# Side-chain replacements in a minibinder against VF530

The target is the DNA-binding protein VF530.

Target sequence: MMTEEERIELQKNNPLHGLKMETMLQELVDFYGWDILDAAMRFNCFHTKPTIASSVKYLKKTDWAREKVENFYLYRFKRMPRASEEEYQLPPRARTFRHGLEPKEPMELTVESILKSQAKAASAHKARSSGQNKNRRRPRD

Starting binder sequence: SYSGLSKAEKQALAAELRADKRAILREIQAKFRAFLREHGGSMSAKEIEKAEDEMWMYMDNIHDAYQDDIQAVLQ

Backbone model:
């Protein structure tokens, strides 16, 4: 079990540590462009007349959207090791990383590859969720 | 729509969806590890890295689909 002191120290290794939201988003836009970010996030403010300022305003008031972008920054842009199941419960900025880890080159993405992956996942989820919803509607003995 | 369910029923359904999400994500990871044990020796480091990135993107999209469904249940 990690102590609070150890957690605080390892949190400093998080690429999001001390990173302003404006800077985070600017780095993502500079590398991927709005088209790729729109495909990945599906936020209206990334689609319709996107600017850093309008998008930051949305992310500052919308926790789930902010965390979605922060996860993307950590795992696709900086390609940090994925969080354990326990760490994944924490907000992205609260996660810890071992000393000596360096960010890797950003994941190469296209709008096409993103949409293909999303469609595959949606099909798998729909098929499984439909079966689970049917089972969940019927009480067991 | 989930308006016909009680609060307790909504919480139970959300808990089942979270458990289902964990199970499918575990299955995907297990199958990928088995794939790498069987085929990884014939793959370059770059090919393995790309396959890992694609697996994680797939898992992230499944997580998002479940979170949308859970949100719809709980509202």
């Amino acid at each position: 079990m990690m102590t609070e002191e150890e957690r605080i120290e390892l949190q400093k290794n998080n690429p999001l540590h001390g990173l302003k939201m404006e800077t985070m988003l600017q780095e993502l836009v500079d590398f991927y462009g709005w088209d790729i970010l729109d495909a990945a996030m599906r936020f209206n403010c990334f689609h319709t007349k996107p600017t850093i300022a309008s998008s930051v305003k949305y992310l500052k008031k919308t926790d789930w959207a902010r965390e979605k972008v922060e996860n993307f920054y950590l795992y696709r842009f900086k390609r940090m090791p994925r969080a354990s199941e326990e760490e994944y419960q924490l907000p992205p900025r609260a996660r810890t990383f071992r000393h000596g880890l360096e960010p890797k080159e950003p994941m190469e993405l296209t709008v096409e590859s993103i949409l293909k992956s999303q469609a595959k996942a949606a099909s798998a989820h729909k098929a499984r969720s439909s079966g689970q919803n049917k089972n969940r509607r019927r009480p067991r003995d | 729509s989930y308006s016909g369910l009680s609060k307790a029923e909504k919480q139970a359904l959300a808990a089942e969806l979270r458990a289902d999400k964990r199970a499918i994500l575990r299955e995907i990871q297990a199958k990928f590890r088995a794939f790498l044990r069987e085929h990884g020796g014939s793959m370059s480091a770059k090919e393995i890295e790309k396959a890992e990135d694609e697996m994680w993107m797939y898992m992230d999209n499944i997580h998002d689909a479940y979170q949308d469904d859970i949100q719809a249940v709980l509202q």

None of these binders has been made or tested; all structures and outcomes are computed predictions.

## The binder's two helices

The first trial is Asn61→Thr, in the binder's second helix, where the asparagine hydrogen-bonds to target Ser117 and rests against Gln118. The replacement makes for a worse predicted binder, and no reliable bound arrangement emerges. Threonine is shorter and branches close to the backbone, so it may be unable to reach the same partners.

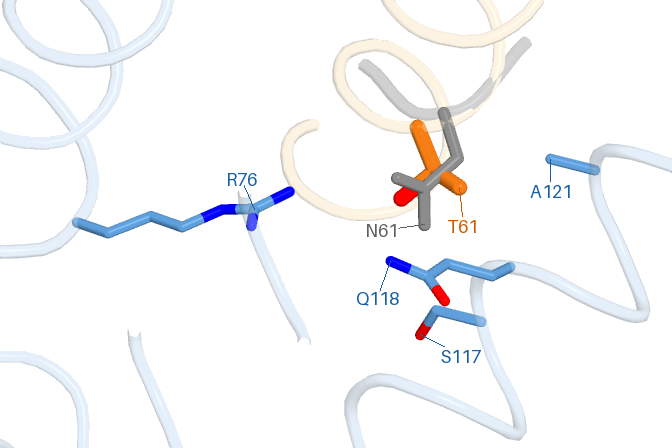
Asn61→Thr, with the old side chain in gray, the new one in orange and target Arg76, Ser117, Gln118 and Ala121 in blue. Dashes in these pictures mark polar contacts in a single prediction; the text counts only contacts that most of the models share.

Next comes Asp20→Trp/Asp60→Arg/Asp69→Tyr. Binder Asp20 hydrogen-bonds to target Gln132, Asp60 forms salt bridges with target Arg76 and Arg82, and Asp69 lies against target His125. With these replacements, the complex is expected to be less stable. The binder's placement becomes uncertain. Putting a positive charge beside two arginines is a likely problem, although the three changes cannot be separated.

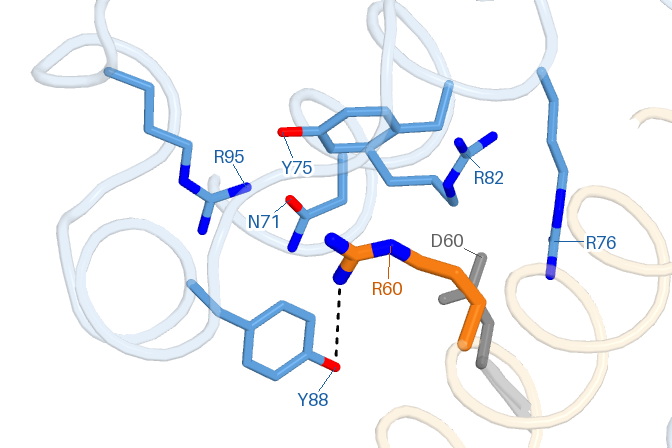
Asp60→Arg among target residues including Arg76, Arg82 and Tyr88.

Asp20→Asn/Tyr66→Thr/Asp69→Thr alters the partner of target Gln132 and two side chains resting on target His125. It leaves the predicted hold about as it was. Binder Asn20 only grazes target Arg128, Thr66 scarcely reaches His125, and binder Met57 loses contact with target Met107. Thr69, however, hydrogen-bonds to His125, which may offset the losses.

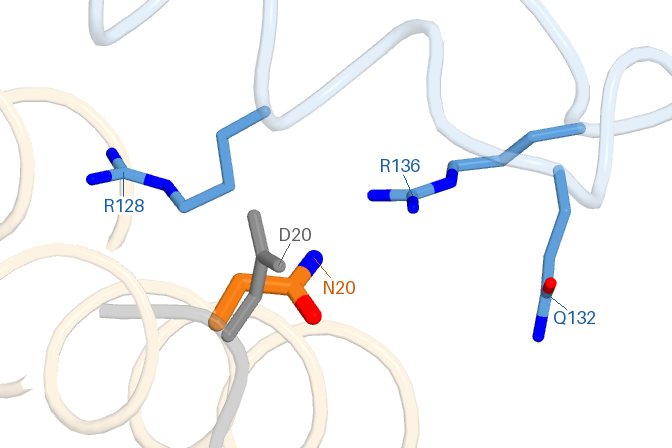
Asp20→Asn beside target Arg128, Gln132 and Arg136.

Asp53→Phe/Trp56→Tyr/Met57→Gln changes a cluster on the second helix. Binder Asp53 pairs with target Arg79 and touches Met107, Trp56 leans on target Arg82, and Met57 nestles among target Arg76, Met107, Leu109 and Ser117. Versus the running best, this variant is predicted to bind worse. Its contacts cannot be assigned with confidence, but removing a salt bridge and putting a polar amide in a partly hydrophobic site could both contribute.

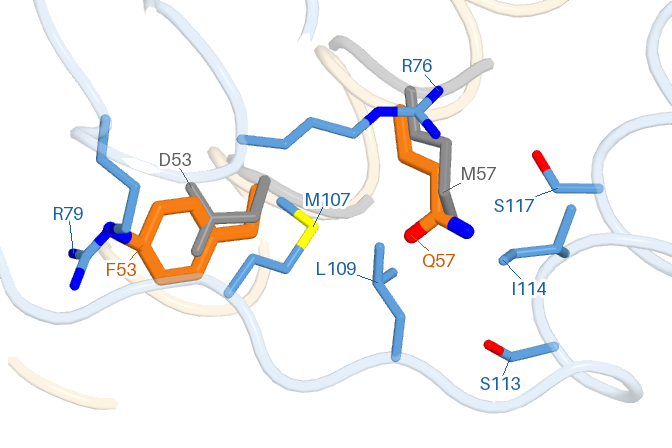
Met57→Gln and Asp53→Phe with target residues including Arg76, Arg79, Met107 and Leu109.

In Leu13→Gln/Leu17→Gln/Asn61→Thr, Leu13 only brushes target Arg136, Leu17 has no lasting target contact, and Asn61 is the partner of target Ser117 and Gln118. With all three in place, the binder is expected to bind worse, and it finds no dependable position. Thr61 is unfavorable alone and could account for this, so little can be concluded about the leucines. The starting design remains the running best.

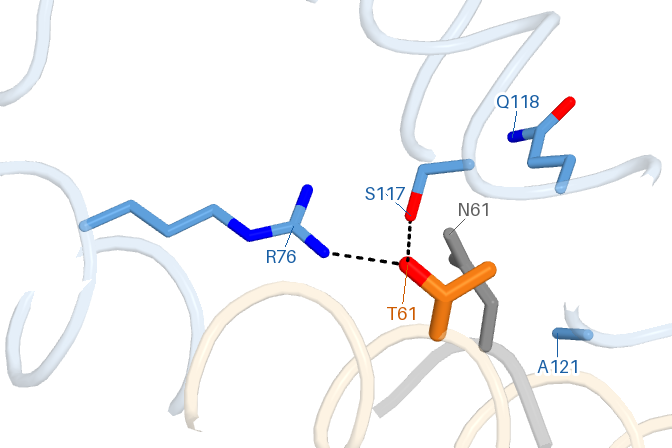
Asn61→Thr beside target Arg76, Ser117, Gln118 and Ala121.

## Around target Arg136, Trp64 and Ala122

Leu13→Trp puts a large aromatic ring in the first helix, where leucine makes only glancing contact with target Arg136. This makes for a better predicted binder and is carried forward. The tryptophan has no persistent partner on the target, so the contacts do not explain the gain.

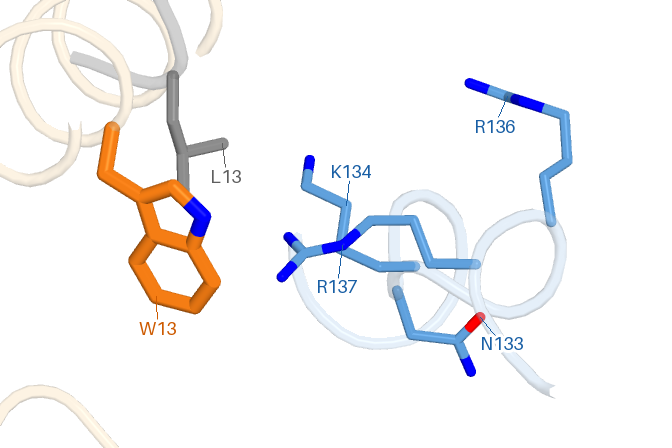
Leu13→Trp with target Asn133, Lys134, Arg136 and Arg137.

Gln71→Arg lies toward the end of the second helix, where glutamine scarcely reaches target Trp64. Once the binder acquires it, the complex is predicted to be more stable, and Arg71 joins the running best. The arginine lies against Trp64. Its greater reach probably helps, and its flat, positively charged tip is well suited to an aromatic ring.

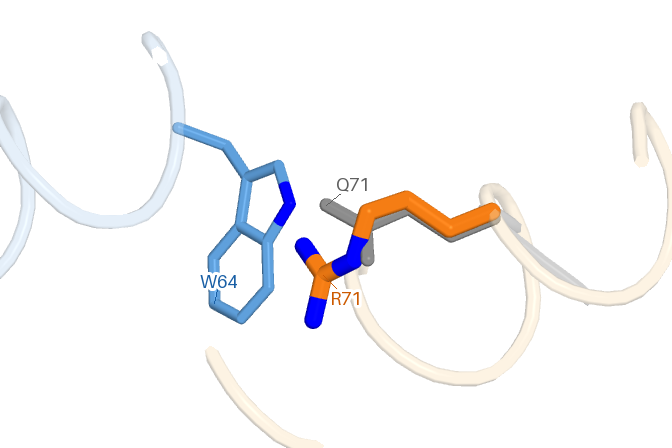
Gln71→Arg beside target Trp64.

Ala65→Leu enlarges a small second-helix side chain that touches target His125. It leaves the modelled hold tighter and is kept. Leucine retains the His125 contact and adds target Ala121 and Ala122. These small alanines probably leave a shallow, nonpolar space on the target helix that leucine fills better than a lone methyl group.

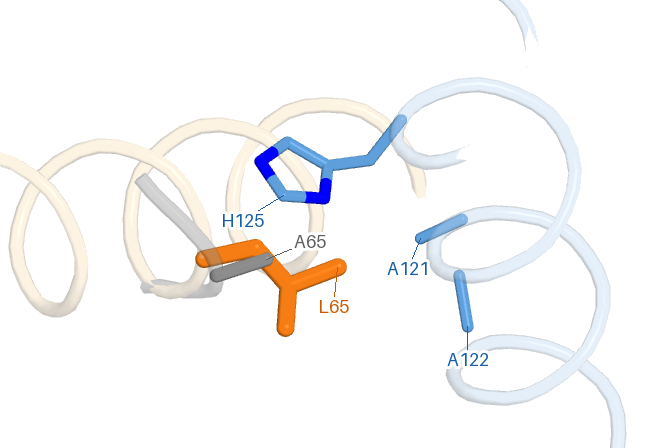
Ala65→Leu with target Ala121, Ala122 and His125.

## Polar side chains along the interface

Asn61→Asp puts a charge on the partner of target Ser117 and Gln118. Versus the running best, it is predicted to bind about equally well, so asparagine stays. Aspartate keeps the Ser117 hydrogen bond and adds a salt bridge to target Arg76 and a hydrogen bond to the Gln118 backbone. Elsewhere, binder Trp13 meets target Arg138, while a backbone hydrogen bond between binder Trp56 and target Arg76 disappears. Unlike threonine, aspartate preserves asparagine's shape, which may be why it is tolerated. The cost of stripping water from its charge may cancel the added bonds.

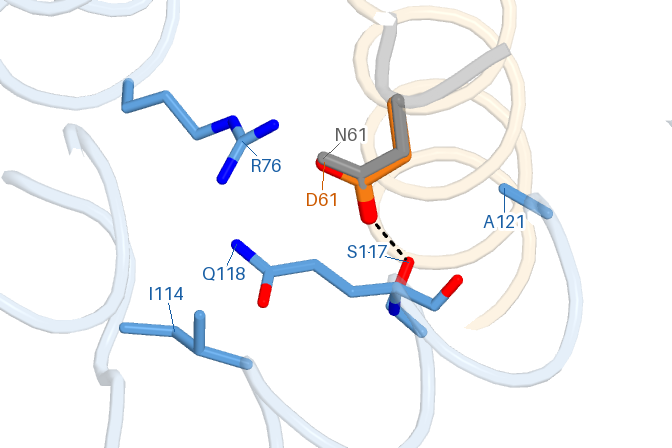
Asn61→Asp among target residues including Arg76, Ser117 and Gln118.

Glu54→Leu makes a second-helix position hydrophobic where glutamate just skims target Met107. With leucine in place, the binder is expected to bind much the same, and the replacement is set aside. Leucine also only skims Met107, suggesting that this position is too peripheral to bury much surface.

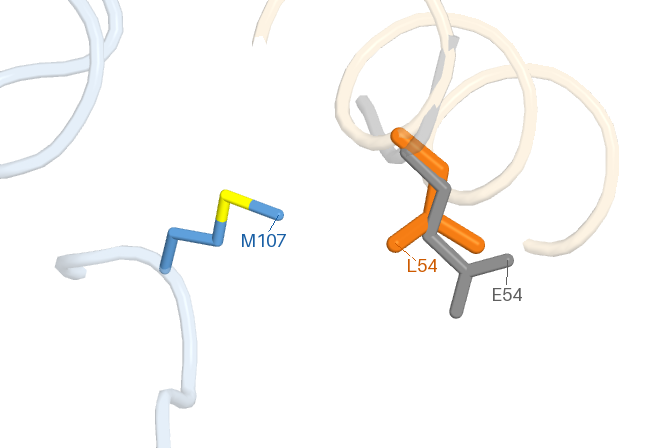
Glu54→Leu beside target Met107.

Glu16→Arg reverses the charge of a first-helix residue that forms a salt bridge with target Arg136. The result is an essentially unchanged predicted binder, and Glu16 stays. Arginine finds no regular partner. Because Arg136 sits in a loop near the end of the target chain, the lost bridge may be too mobile and exposed to be worth much.

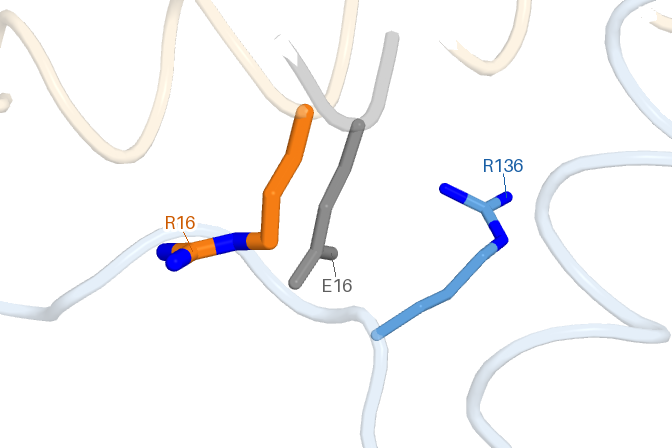
Glu16→Arg with target Arg136.

Asp69→His replaces a side chain that, in the running best, hydrogen-bonds to target His125. With this change, the computed complex is less stable, so Asp69 is retained. The new histidine hardly touches His125. Loss of the hydrogen bond is the likely cause, consistent with the tolerated variant in which Thr69 supplies one.

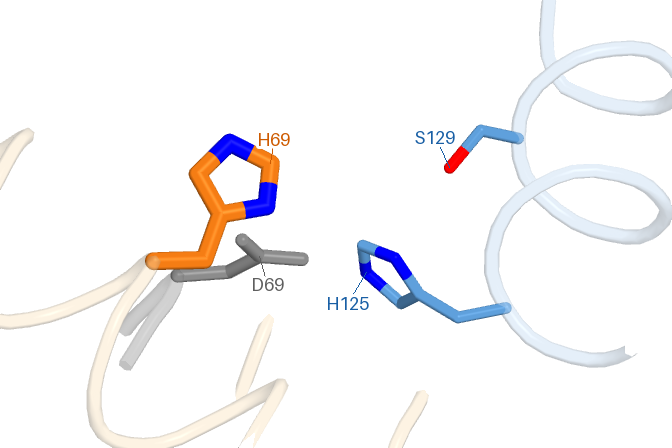
Asp69→His beside target His125 and Ser129.

## The target's Met107 loop and its neighbors

The next trial is Ile24→Phe/Met57→Tyr/Asp68→Gln. Binder Ile24 now rests on target Ala124, Met57 sits among target Arg76, Met107, Leu109 and Ser117, and Asp68 has no consistent partner. Together the replacements leave the predicted hold tighter, and all three are carried forward.

Phe24 spans target Ala124 and Arg128, while Tyr57 keeps methionine's partners and also reaches target Ile114. Gln68 remains unengaged. Binder Asp20 settles against target Arg128, and the backbone hydrogen bond between binder Trp56 and target Arg76 is lost. Broader packing by the two rings is a reasonable explanation, but no single replacement can take the credit.

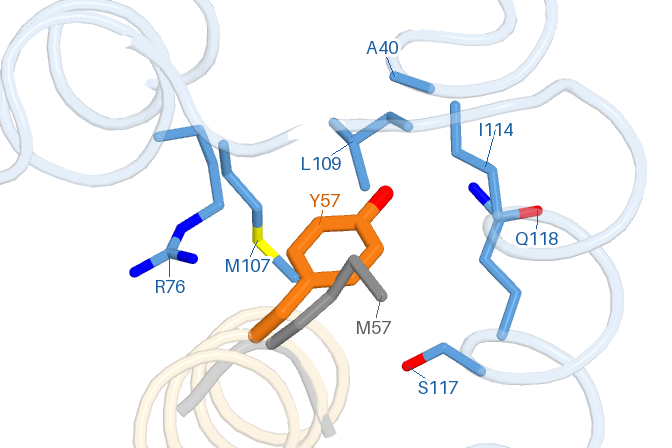
Met57→Tyr among target residues including Arg76, Met107, Leu109, Ile114 and Ser117.

Glu54→Gln removes the charge, while keeping the size, of the side chain that skims target Met107. Versus the running best, it binds about equally well in the prediction and is not kept. The contact stays marginal. With glutamate, leucine and glutamine all faring alike, position 54 appears to contribute little.

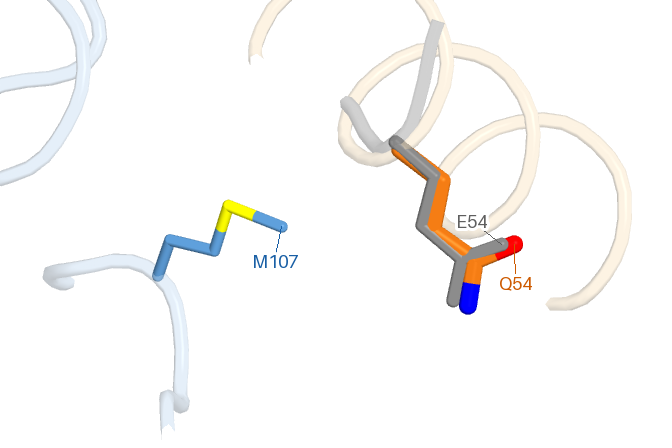
Glu54→Gln beside target Met107.

Glu49→Asp shortens an acidic side chain early in the second helix that forms salt bridges with target Arg79 and Lys104. With aspartate in place, binding is expected to be about the same, and Glu49 stays. Both bridges survive, perhaps because these long target side chains, both on loops, can adjust to the shorter reach.

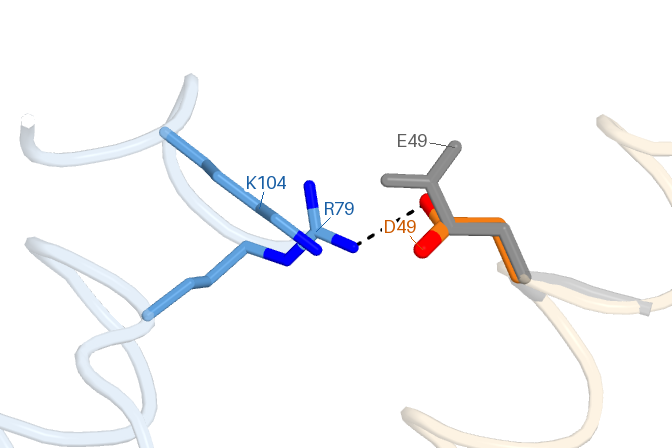
Glu49→Asp with target Arg79 and Lys104.

## The interface edges and the target's His125 helix

Val73→Met lengthens a residue near the binder's C-terminus that has no sustained target contact. It makes for a binder of much the same predicted strength and is not adopted. Methionine does not engage the target either, which probably explains the indifference.

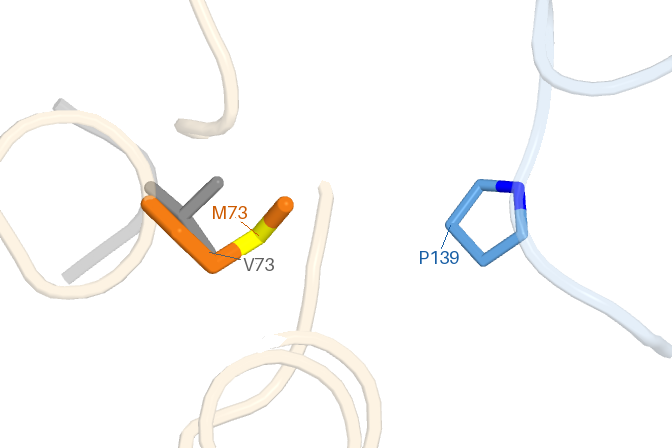
Val73→Met with target Pro139.

Arg22→Asp reverses a first-helix charge that only lightly touches target Glu85. The resulting complex is predicted to be about as stable as before, so Arg22 remains. Aspartate lies against Glu85, bringing two negative charges together, and binder Trp13 gains contact with target Arg138. Water may screen the repulsion, or the added contact may compensate.

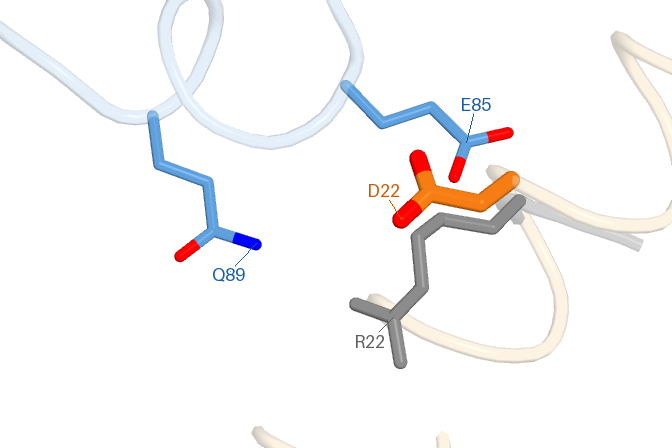
Arg22→Asp beside target Glu85 and Gln89.

Asp20→Leu/Tyr58→Trp/Asp69→Leu changes three residues facing one target helix. Binder Asp20 now lies against target Arg128 and forms a salt bridge with it, Tyr58 covers target Lys120 and Ala121, and Asp69 hydrogen-bonds to target His125. The combination leaves the predicted hold far looser, and the running best stands.

Leu20 only grazes target Arg128, Gln132 and Arg136, and Leu69 hardly meets His125. Binder Leu65 also loses target Ala121 and Ala122. Trp58 adds target Ala124, and binder Tyr66 gains a hydrogen bond to His125, but these are evidently not enough. The lost aspartate interactions may be responsible, or the bulky tryptophan may disturb nearby packing; this trial cannot distinguish them.

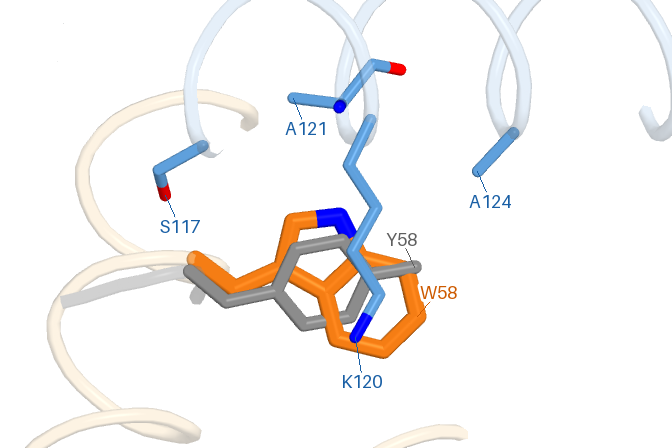
Tyr58→Trp with target Ser117, Lys120, Ala121 and Ala124.

Glu49→Tyr exchanges the acidic partner of target Arg79 and Lys104 for a neutral ring. Versus the running best, it is predicted to bind about as well and is not carried forward. Tyrosine gives up both salt bridges but lies against Arg79 and hydrogen-bonds to it, apparently an even trade.

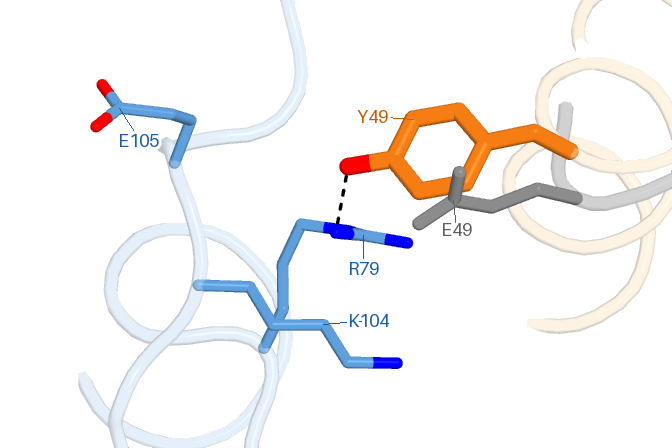
Glu49→Tyr beside target Arg79, Lys104 and Glu105.

## The whole interface

The best design of the series carries Leu13→Trp/Ile24→Phe/Met57→Tyr/Ala65→Leu/Asp68→Gln/Gln71→Arg and is predicted to bind far better than the start.

Its sequence: SYSGLSKAEKQAWAAELRADKRAFLREIQAKFRAFLREHGGSMSAKEIEKAEDEMWYYMDNIHDLYQQDIRAVLQ

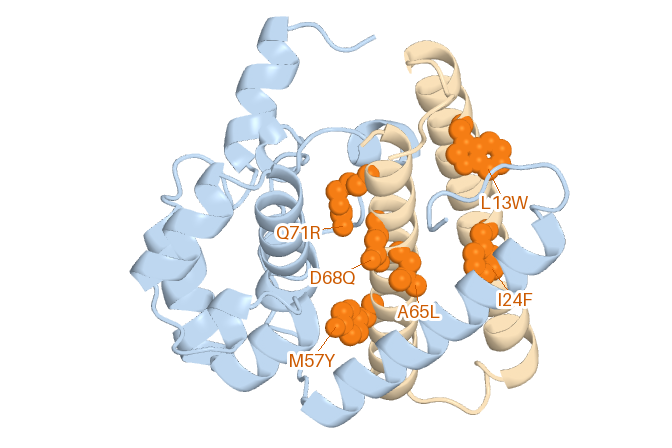
The whole final complex, with the target in pale blue, the binder in pale orange and side chains that differ from the start as orange spheres.

The predictions favor a binder whose second helix carries most of the interface and packs closely against the target. Leucine at position 65 covers target Ala121, Ala122 and His125, and arginine at 71 reaches target Trp64; each helps as a single replacement. Aromatic rings at 57, by target Met107, Leu109 and Ile114, and at 24, by target Ala124 and Arg128, are favored as a set with Gln68. Trp13 is also favored, without a clear structural reason.

Around this packing, the predictions favor well-matched polar groups: asparagine or aspartate at binder position 61 for target Ser117, and a small hydrogen-bonding residue at 69 for target His125. The best design also keeps acids at 20, 53 and 60, facing target Arg128, Arg79 and the Arg76/Arg82 pair, respectively. Evidence for these acids comes only from combined replacements, one of which tolerates asparagine at 20.

The changes to avoid are threonine at 61, histidine at 69, and combinations that trade the binder's interface aspartates for hydrophobic or positive side chains. Binder positions 16, 22, 49, 54 and 73 accept the replacements tried with little predicted effect, so they offer latitude but no evident gain.